The site on this single-stranded DNA-binding protein, from an unclassified Demequina, posed a problem of mixed chemistry. Acidic and basic side chains lay among nonpolar ones on a set of strands, beside a loop that was itself partly nonpolar and partly charged. The binder facing it was an antibody Fv. Every structure and binding change described here was computed from predicted interfaces, and none was measured.

Target sequence: MGRIGPGEETESHMAYIATGRVATEPELASADDGVEICTFRLAATRLDRCGNPQTEWFMVRLHGDDAAVARDTIAKGADVVATGTLRPVPGESRMLIDGASVALSG

Starting Fv: VH: EVQLVESGAEVKKPGSSVKVSCKASGGTDDYPLTTWVRQAPGQGLEWVGGFNYELGTANYAQKFQGRVTITADESTSTAYMELTSLTSEDTAVYYCARASGLRGLGLDPWGQGTLVTVSS VL: DIQLTQSPSSLSASVGDRVTITCQASQDISTYLNWYQQKPGKAPNLLIYDANIRPTGVPSRFRGSGSGTDFTFTISSLQPEDIATYYCQQMATTLWTFGQGTRLEIK

Predicted structure:
Amino acid sequence: MGRIGPGEETESHMAYIATGRVATEPELASADDGVEICTFRLAATRLDRCGNPQTEWFMVRLHGDDAAVARDTIAKGADVVATGTLRPVPGESRMLIDGASVALSG
Amino acid sequence: EVQLVESGAEVKKPGSSVKVSCKASGGTDDYPLTTWVRQAPGQGLEWVGGFNYELGTANYAQKFQGRVTITADESTSTAYMELTSLTSEDTAVYYCARASGLRGLGLDPWGQGTLVTVSS
Amino acid sequence: DIQLTQSPSSLSASVGDRVTITCQASQDISTYLNWYQQKPGKAPNLLIYDANIRPTGVPSRFRGSGSGTDFTFTISSLQPEDIATYYCQQMATTLWTFGQGTRLEIK
Repeated sequence: MGRIGPGEETESHMAYIATGRVATEPELASADDGVEICTFRLAATRLDRCGNPQTEWFMVRLHGDDAAVARDTIAKGADVVATGTLRPVPGESRMLIDGASVALSG
Repeated sequence: EVQLVESGAEVKKPGSSVKVSCKASGGTDDYPLTTWVRQAPGQGLEWVGGFNYELGTANYAQKFQGRVTITADESTSTAYMELTSLTSEDTAVYYCARASGLRGLGLDPWGQGTLVTVSS
Repeated sequence: DIQLTQSPSSLSASVGDRVTITCQASQDISTYLNWYQQKPGKAPNLLIYDANIRPTGVPSRFRGSGSGTDFTFTISSLQPEDIATYYCQQMATTLWTFGQGTRLEIK
């Protein structure tokens, strides 16, 4: 499994950063405490040392007001920067950036 | 939206095999897993196995190891479950379902179910 | 192999009651647990995923909580249309399992 973002991983308090393109229409849900959830797939592309493009796939999950705003402002195809906690998801090849904040970059 | 349509009901003799199909229509890009769940009359849900389109691999419940084969044909958006060496205990409705990590691998949508009856 | 044990196996309740169903896993499964409702003659419906997340369109009276080995599903105010069998399901490994189910009836 490849990595995107900072050069080294630290404890769970470090933010993981991925820059890429939103690959699915954002989907809304609600947690039990009433918190809004928004989830989408992210195609993150970076260049390696040789200048060759490398693409890594993530799932991105936003919570609360960030989730509601993202649904209204982020669409499939948007270029974004996602920042959050990187977590594996059992049975999935894609990593999850959880608790994310997301900003349009393009 | 994705819809799953399964093949029709089957009546089989003990010792034979059955192959159930599950055709998807609509957008399936974000549903990398197809799974099969069965339900015997009056009984609960039992996971049979599934196929992961991204990895190209299948996983089977241990109870079915050696008797079940789950495959997929991406060109026709159709998944298949074949169960061999049937006994009356295999009489059940067989459901296909899809899952995505975007929904915590929750099974949604489901096919309508295929009744397989094994009788002597 | 991860076993899921639901309690109770069946129950009867009145419209408006708060209903609680539990699911206990034989080992720690973090939050990797989903809940389904199945009405007679129909395929199951996903109600809750990742222990406590409710997809859009599922009524807010359905709630999930828990982590580790102990999970709870609650209907805050039972409605007549909630007559069904409810199942928990884990996907913490590549070998998925369902609980045995809880049949809910209205008194």

Binder residues are marked HC (heavy chain) or LC (light chain), and unmarked residues belong to the target. Numbering is sequential along each chain and follows no antibody scheme.

In the starting model, the first lead, HC D30, HC E54, HC R103 and LC D50 formed salt bridges with R41, R94, E27 and R61, respectively. HC L102 rested on T24, T39, F40 and M59. HC G101, HC L105 and LC Y32 met the loop at P90 to E92, while CDR-L2 ran along L28 to D32.

Against the current lead, HC E54R + LC D50N was predicted to lose heavily on binding. No reliable pose emerged. The mutations removed the carboxylates paired with R94 and R61, and the CDR-H2 arginine plausibly repelled R94, although the two effects were not separated.

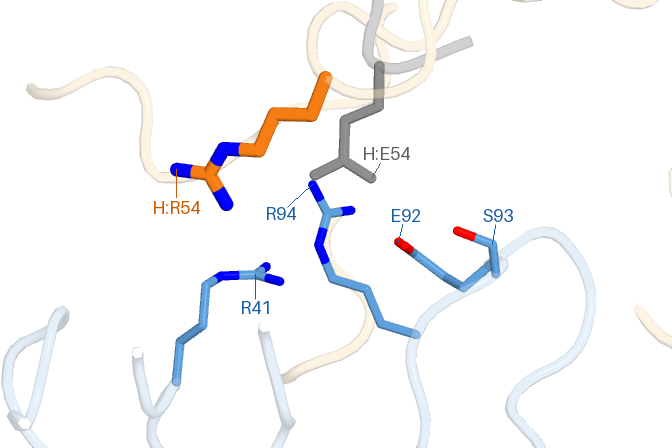
HC E54R beside R41, E92, S93 and R94, with the old side chain gray, the new one orange and target residues blue. These views use one predicted model apiece and draw its polar contacts as dashes; the text follows the consensus of the predictions, so the two can differ.

HC L33G gave what was likely a poorer binder than the current lead. This CDR-H1 leucine had only grazed G91 and E92, and glycine made no steady contact. The backbone hydrogen bond from HC G101 to E92 also disappeared, as did HC D30 packing on T24, suggesting that the leucine supported neighboring residues.

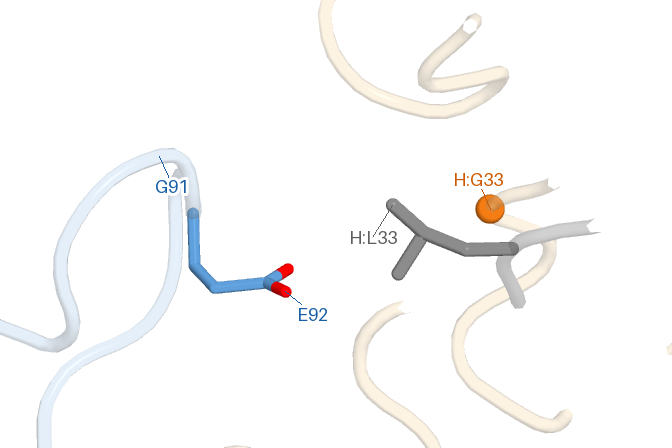
HC L33G with G91 and E92.

Under HC N52A + HC R103P, predicted affinity moved downward. The CDR-H2 alanine gave up a faint contact with G91, while the CDR-H3 proline traded the E27 salt bridge for packing on V89. The pose shifted, and HC G101 and HC L105 lost their hold on the target loop. The new nonpolar contact apparently could not offset these losses.

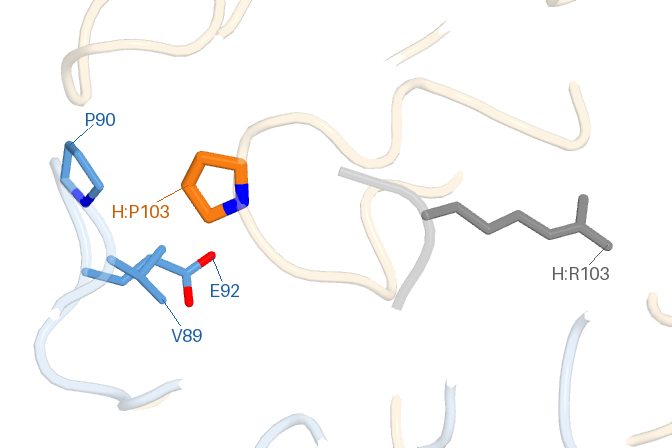
HC R103P with V89, P90 and E92, the old binder laid onto the new pose.

The modelled outcome of LC I53E was a large loss of binding. The CDR-L2 isoleucine had lightly touched A29, S30, A31, I37 and R61, and the mutant could not be placed with confidence. Despite the nearby arginine, a carboxylate was probably costly to bury in such largely nonpolar surroundings.

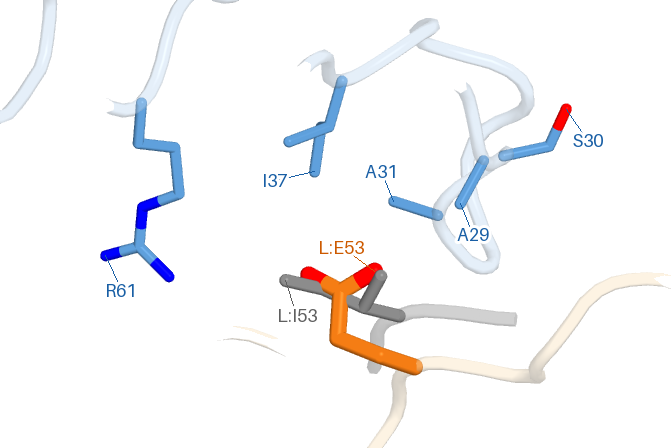
LC I53E with A29, S30, A31, I37 and R61.

Set against the current lead, HC R103P + LC Y32F + LC P55V likely lost by a wide margin. Its pose was uncertain. The mutant lacked the partner of E27, the hydroxyl of the CDR-L1 ring lying on P90, and a rigid CDR-L2 proline near A29. No single mutation could be blamed.

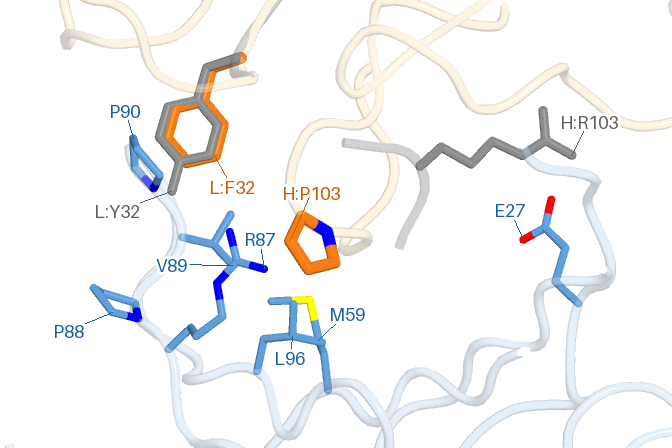
HC R103P and LC Y32F on the earlier design's pose, near E27, M59 and R87 to P90.

HC L33A yielded a binder expected to be weaker than the current lead. Like glycine, alanine made no steady target contact. The pose moved, HC G101 again lost its bond to E92, and HC L102 left T39 and F40, though the light chain gained backbone-directed hydrogen bonds. Both truncations were consistent with leucine's bulk helping to position CDR-H3.

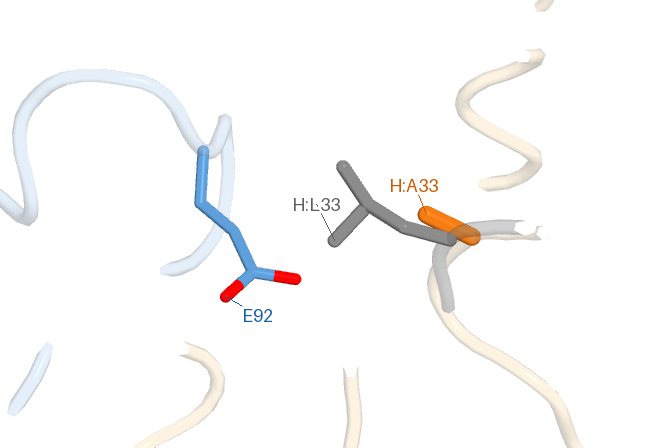
HC L33A with E92, the old binder laid onto the new pose.

With LC D50T, computed affinity hardly moved, and the mutation was not kept. Threonine gave up the R61 salt bridge, and some packing on M59, E27 and A29 was lost elsewhere. The bridge therefore seemed dispensable, perhaps because pairing charges barely repaid their desolvation. This cast suspicion on HC E54R in the earlier double mutant, although asparagine at LC 50 was never tested alone.

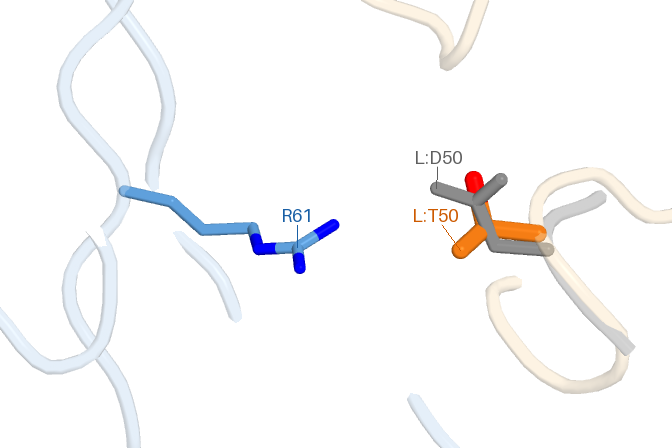
LC D50T with R61.

The predicted outcome of HC S100I was a loss of binding. This CDR-H3 serine had barely reached E92, whereas isoleucine packed on R41. However, the pose shifted, breaking the hydrogen bonds of HC E54 to S93 and HC G101 to E92 and taking HC L102 off F40. The branched side chain seemed to gain its contact by displacing its neighbors.

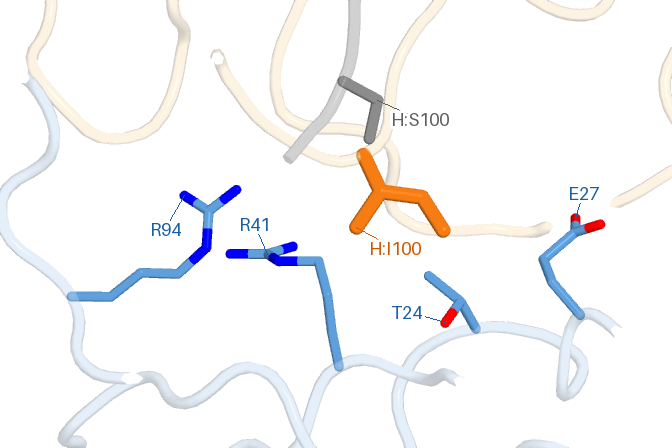
HC S100I with T24, E27, R41 and R94.

Against the current lead, HC D30H + LC P55I lost badly on predicted binding. The model found no dependable arrangement. Histidine removed the CDR-H1 charge paired with R41, and isoleucine replaced the proline near A29, possibly loosening CDR-L2. Either could have been responsible.

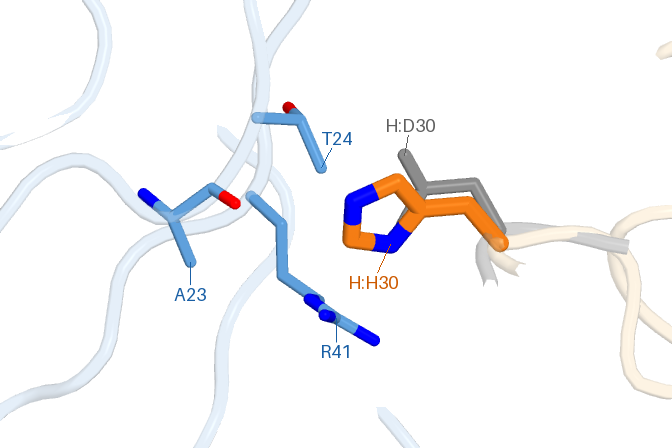
HC D30H on the earlier design's pose, with A23, T24 and R41.

HC P32R + HC G101K + LC I53M was likely a far poorer binder than the current lead. Its position on the target was unresolved. The heavy-chain mutations put long cationic side chains near E92 but also near R94, one replacing the glycine whose backbone bonded to E92. Crowding or repulsion was plausible, as was a poor fit of methionine beside A29 and I37.

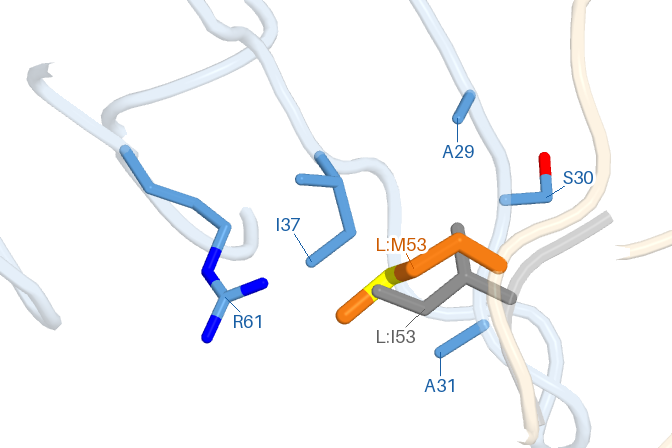
LC I53M with A29, S30, A31, I37 and R61.

Under HC L105I + LC I53T, expected affinity fell steeply. No trustworthy pose was obtained. The first mutation moved the branch point of the CDR-H3 side chain lying on G91, and the second made LC 53 smaller and more polar. Every replacement of LC I53 had accompanied a large predicted loss, hinting at a need for isoleucine's shape, but only glutamate was tested alone.

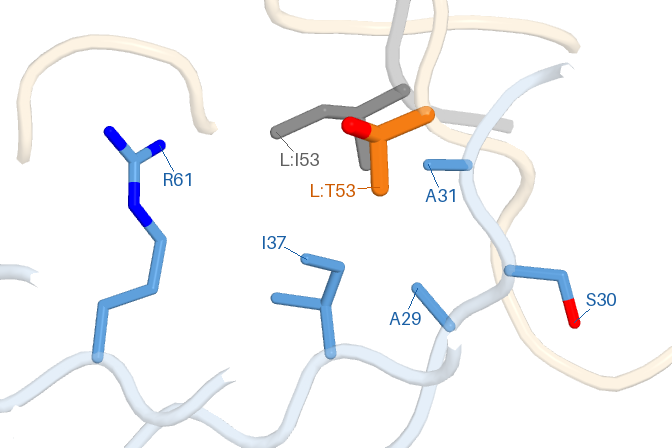
LC I53T with A29, S30, A31, I37 and R61.

The computed outcome of HC R103Q + LC Y32M was a severe loss of binding. The mutant had no well-defined pose. Neutral glutamine could not form the salt bridge with E27, and methionine offered P90 no flat ring. Both positions may have mattered, but neither was varied in isolation.

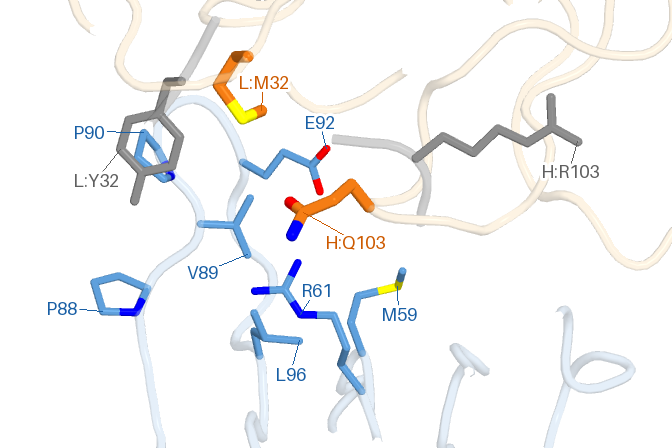
HC R103Q and LC Y32M with M59, R61, P88 to P90, E92 and L96.

Against the current lead, LC S30D + LC N52Y likely won on binding, and both mutations were carried forward. The CDR-L1 serine had made no steady contact, whereas aspartate paired with R87. In CDR-L2, tyrosine kept the backbone hydrogen bond with D32 and packed on A31 instead of D32. LC Y32 also bonded to the P88 backbone and LC I53 settled on R61. Together these gains apparently outweighed lost heavy-chain contacts with S93, E92 and M59.

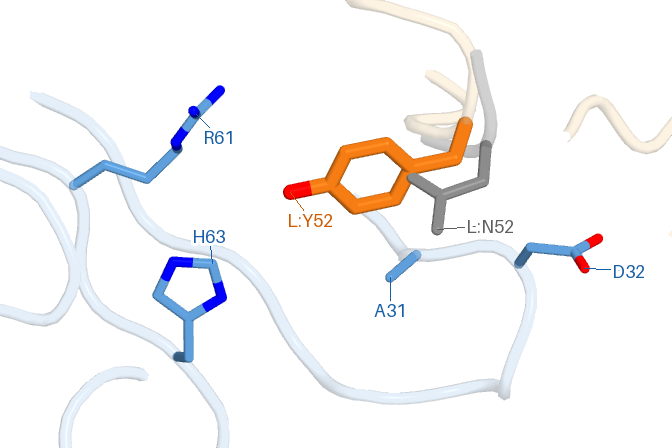
LC N52Y with A31, D32, R61 and H63.

HC L55F was predicted to bind on par with the current lead and was not retained. The CDR-H2 phenylalanine packed on S93, where leucine had made no steady contact. A small polar residue presumably offered the ring little nonpolar surface to bury.

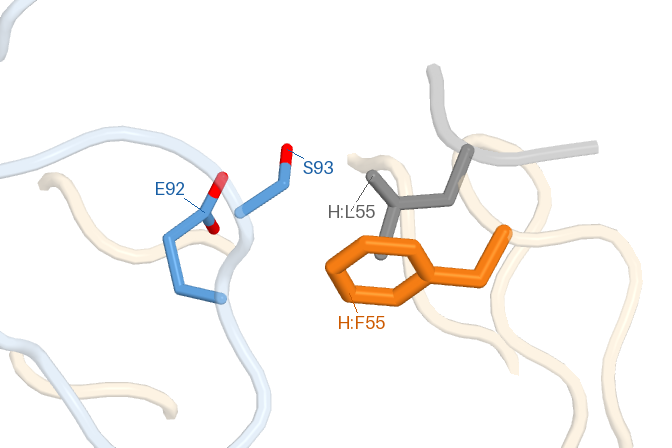
HC L55F with E92 and S93.

Under LC M91V, modelled affinity moved upward, and the mutant became the lead. The CDR-L3 methionine had made no steady contact, and valine only brushed P90. The larger changes were in CDR-H3, where HC L102 exchanged packing on R41 for E27 and M59, and HC L105 reached V89. The effect was probably indirect, with the compact valine letting that loop reseat.

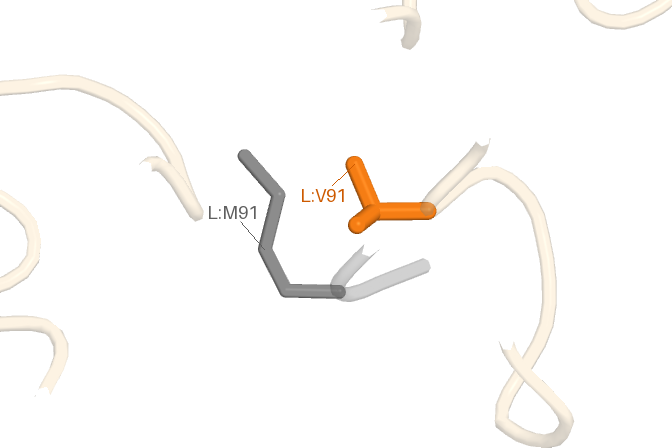
Close-up of LC M91V, with no target residue near enough to be drawn.

The predicted outcome of HC P32T + HC L55F + HC G104L was a gain in binding, and all three were kept. The CDR-H1 proline had scarcely touched R94, whereas threonine hydrogen-bonded to R41 and E92, as suits a hydroxyl that can both donate and accept. Leucine, replacing a CDR-H3 glycine without steady contact, covered V89 as HC L105 left it. Phenylalanine packed on S93, as leucine by then did, and the HC G101 bond to E92 returned. The earlier tie for HC L55F pointed toward the other two mutations, without isolating either.

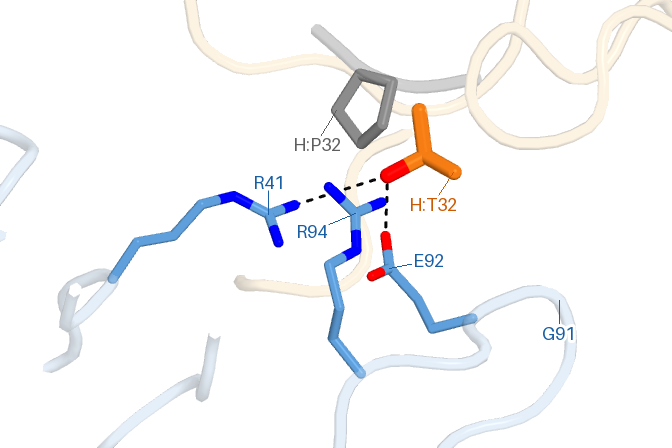
HC P32T with R41, G91, E92 and R94.

This mutant was the best overall, with a confidently modelled interface and predicted binding far better than at the start. It carried HC P32T + HC L55F + HC G104L and LC S30D + LC N52Y + LC M91V.

Final Fv: VH: EVQLVESGAEVKKPGSSVKVSCKASGGTDDYTLTTWVRQAPGQGLEWVGGFNYEFGTANYAQKFQGRVTITADESTSTAYMELTSLTSEDTAVYYCARASGLRLLGLDPWGQGTLVTVSS VL: DIQLTQSPSSLSASVGDRVTITCQASQDIDTYLNWYQQKPGKAPNLLIYDAYIRPTGVPSRFRGSGSGTDFTFTISSLQPEDIATYYCQQVATTLWTFGQGTRLEIK

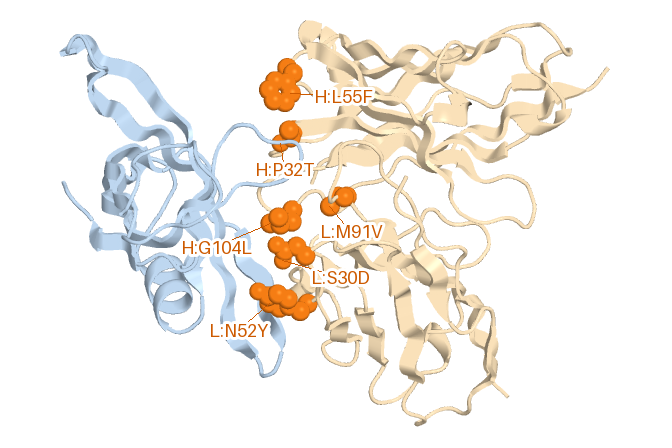
The whole final complex, with the target pale blue, the binder pale orange and side chains that differ from the start as orange spheres.

For this target, the predictions favored acids at HC 30 and HC 54 facing R41 and R94, arginine at HC 103 facing E27, and a small hydroxyl at HC 32 between R41 and E92, although these preferences rested on combined mutations. Leucines at HC 102, HC 104 and HC 105 covered the F40 and M59 patch, V89 and P90. Tyrosines at LC 32 and LC 52 lay on P90 and A31, while LC R54 and LC T56 held the strand at S30 and L28 by hydrogen bonds. The LC D50 salt bridge appeared optional, and the pairing of LC D30 with R87 did not persist in the final model.

Residues with little direct contact also counted: the predictions preferred leucine at HC 33, serine at HC 100, isoleucine at LC 53 and valine at LC 91. They argued against truncating HC 33, adding branched bulk at HC 100 or charging LC 53 with an acid, and more tentatively against placing cations near R94 or replacing LC P55.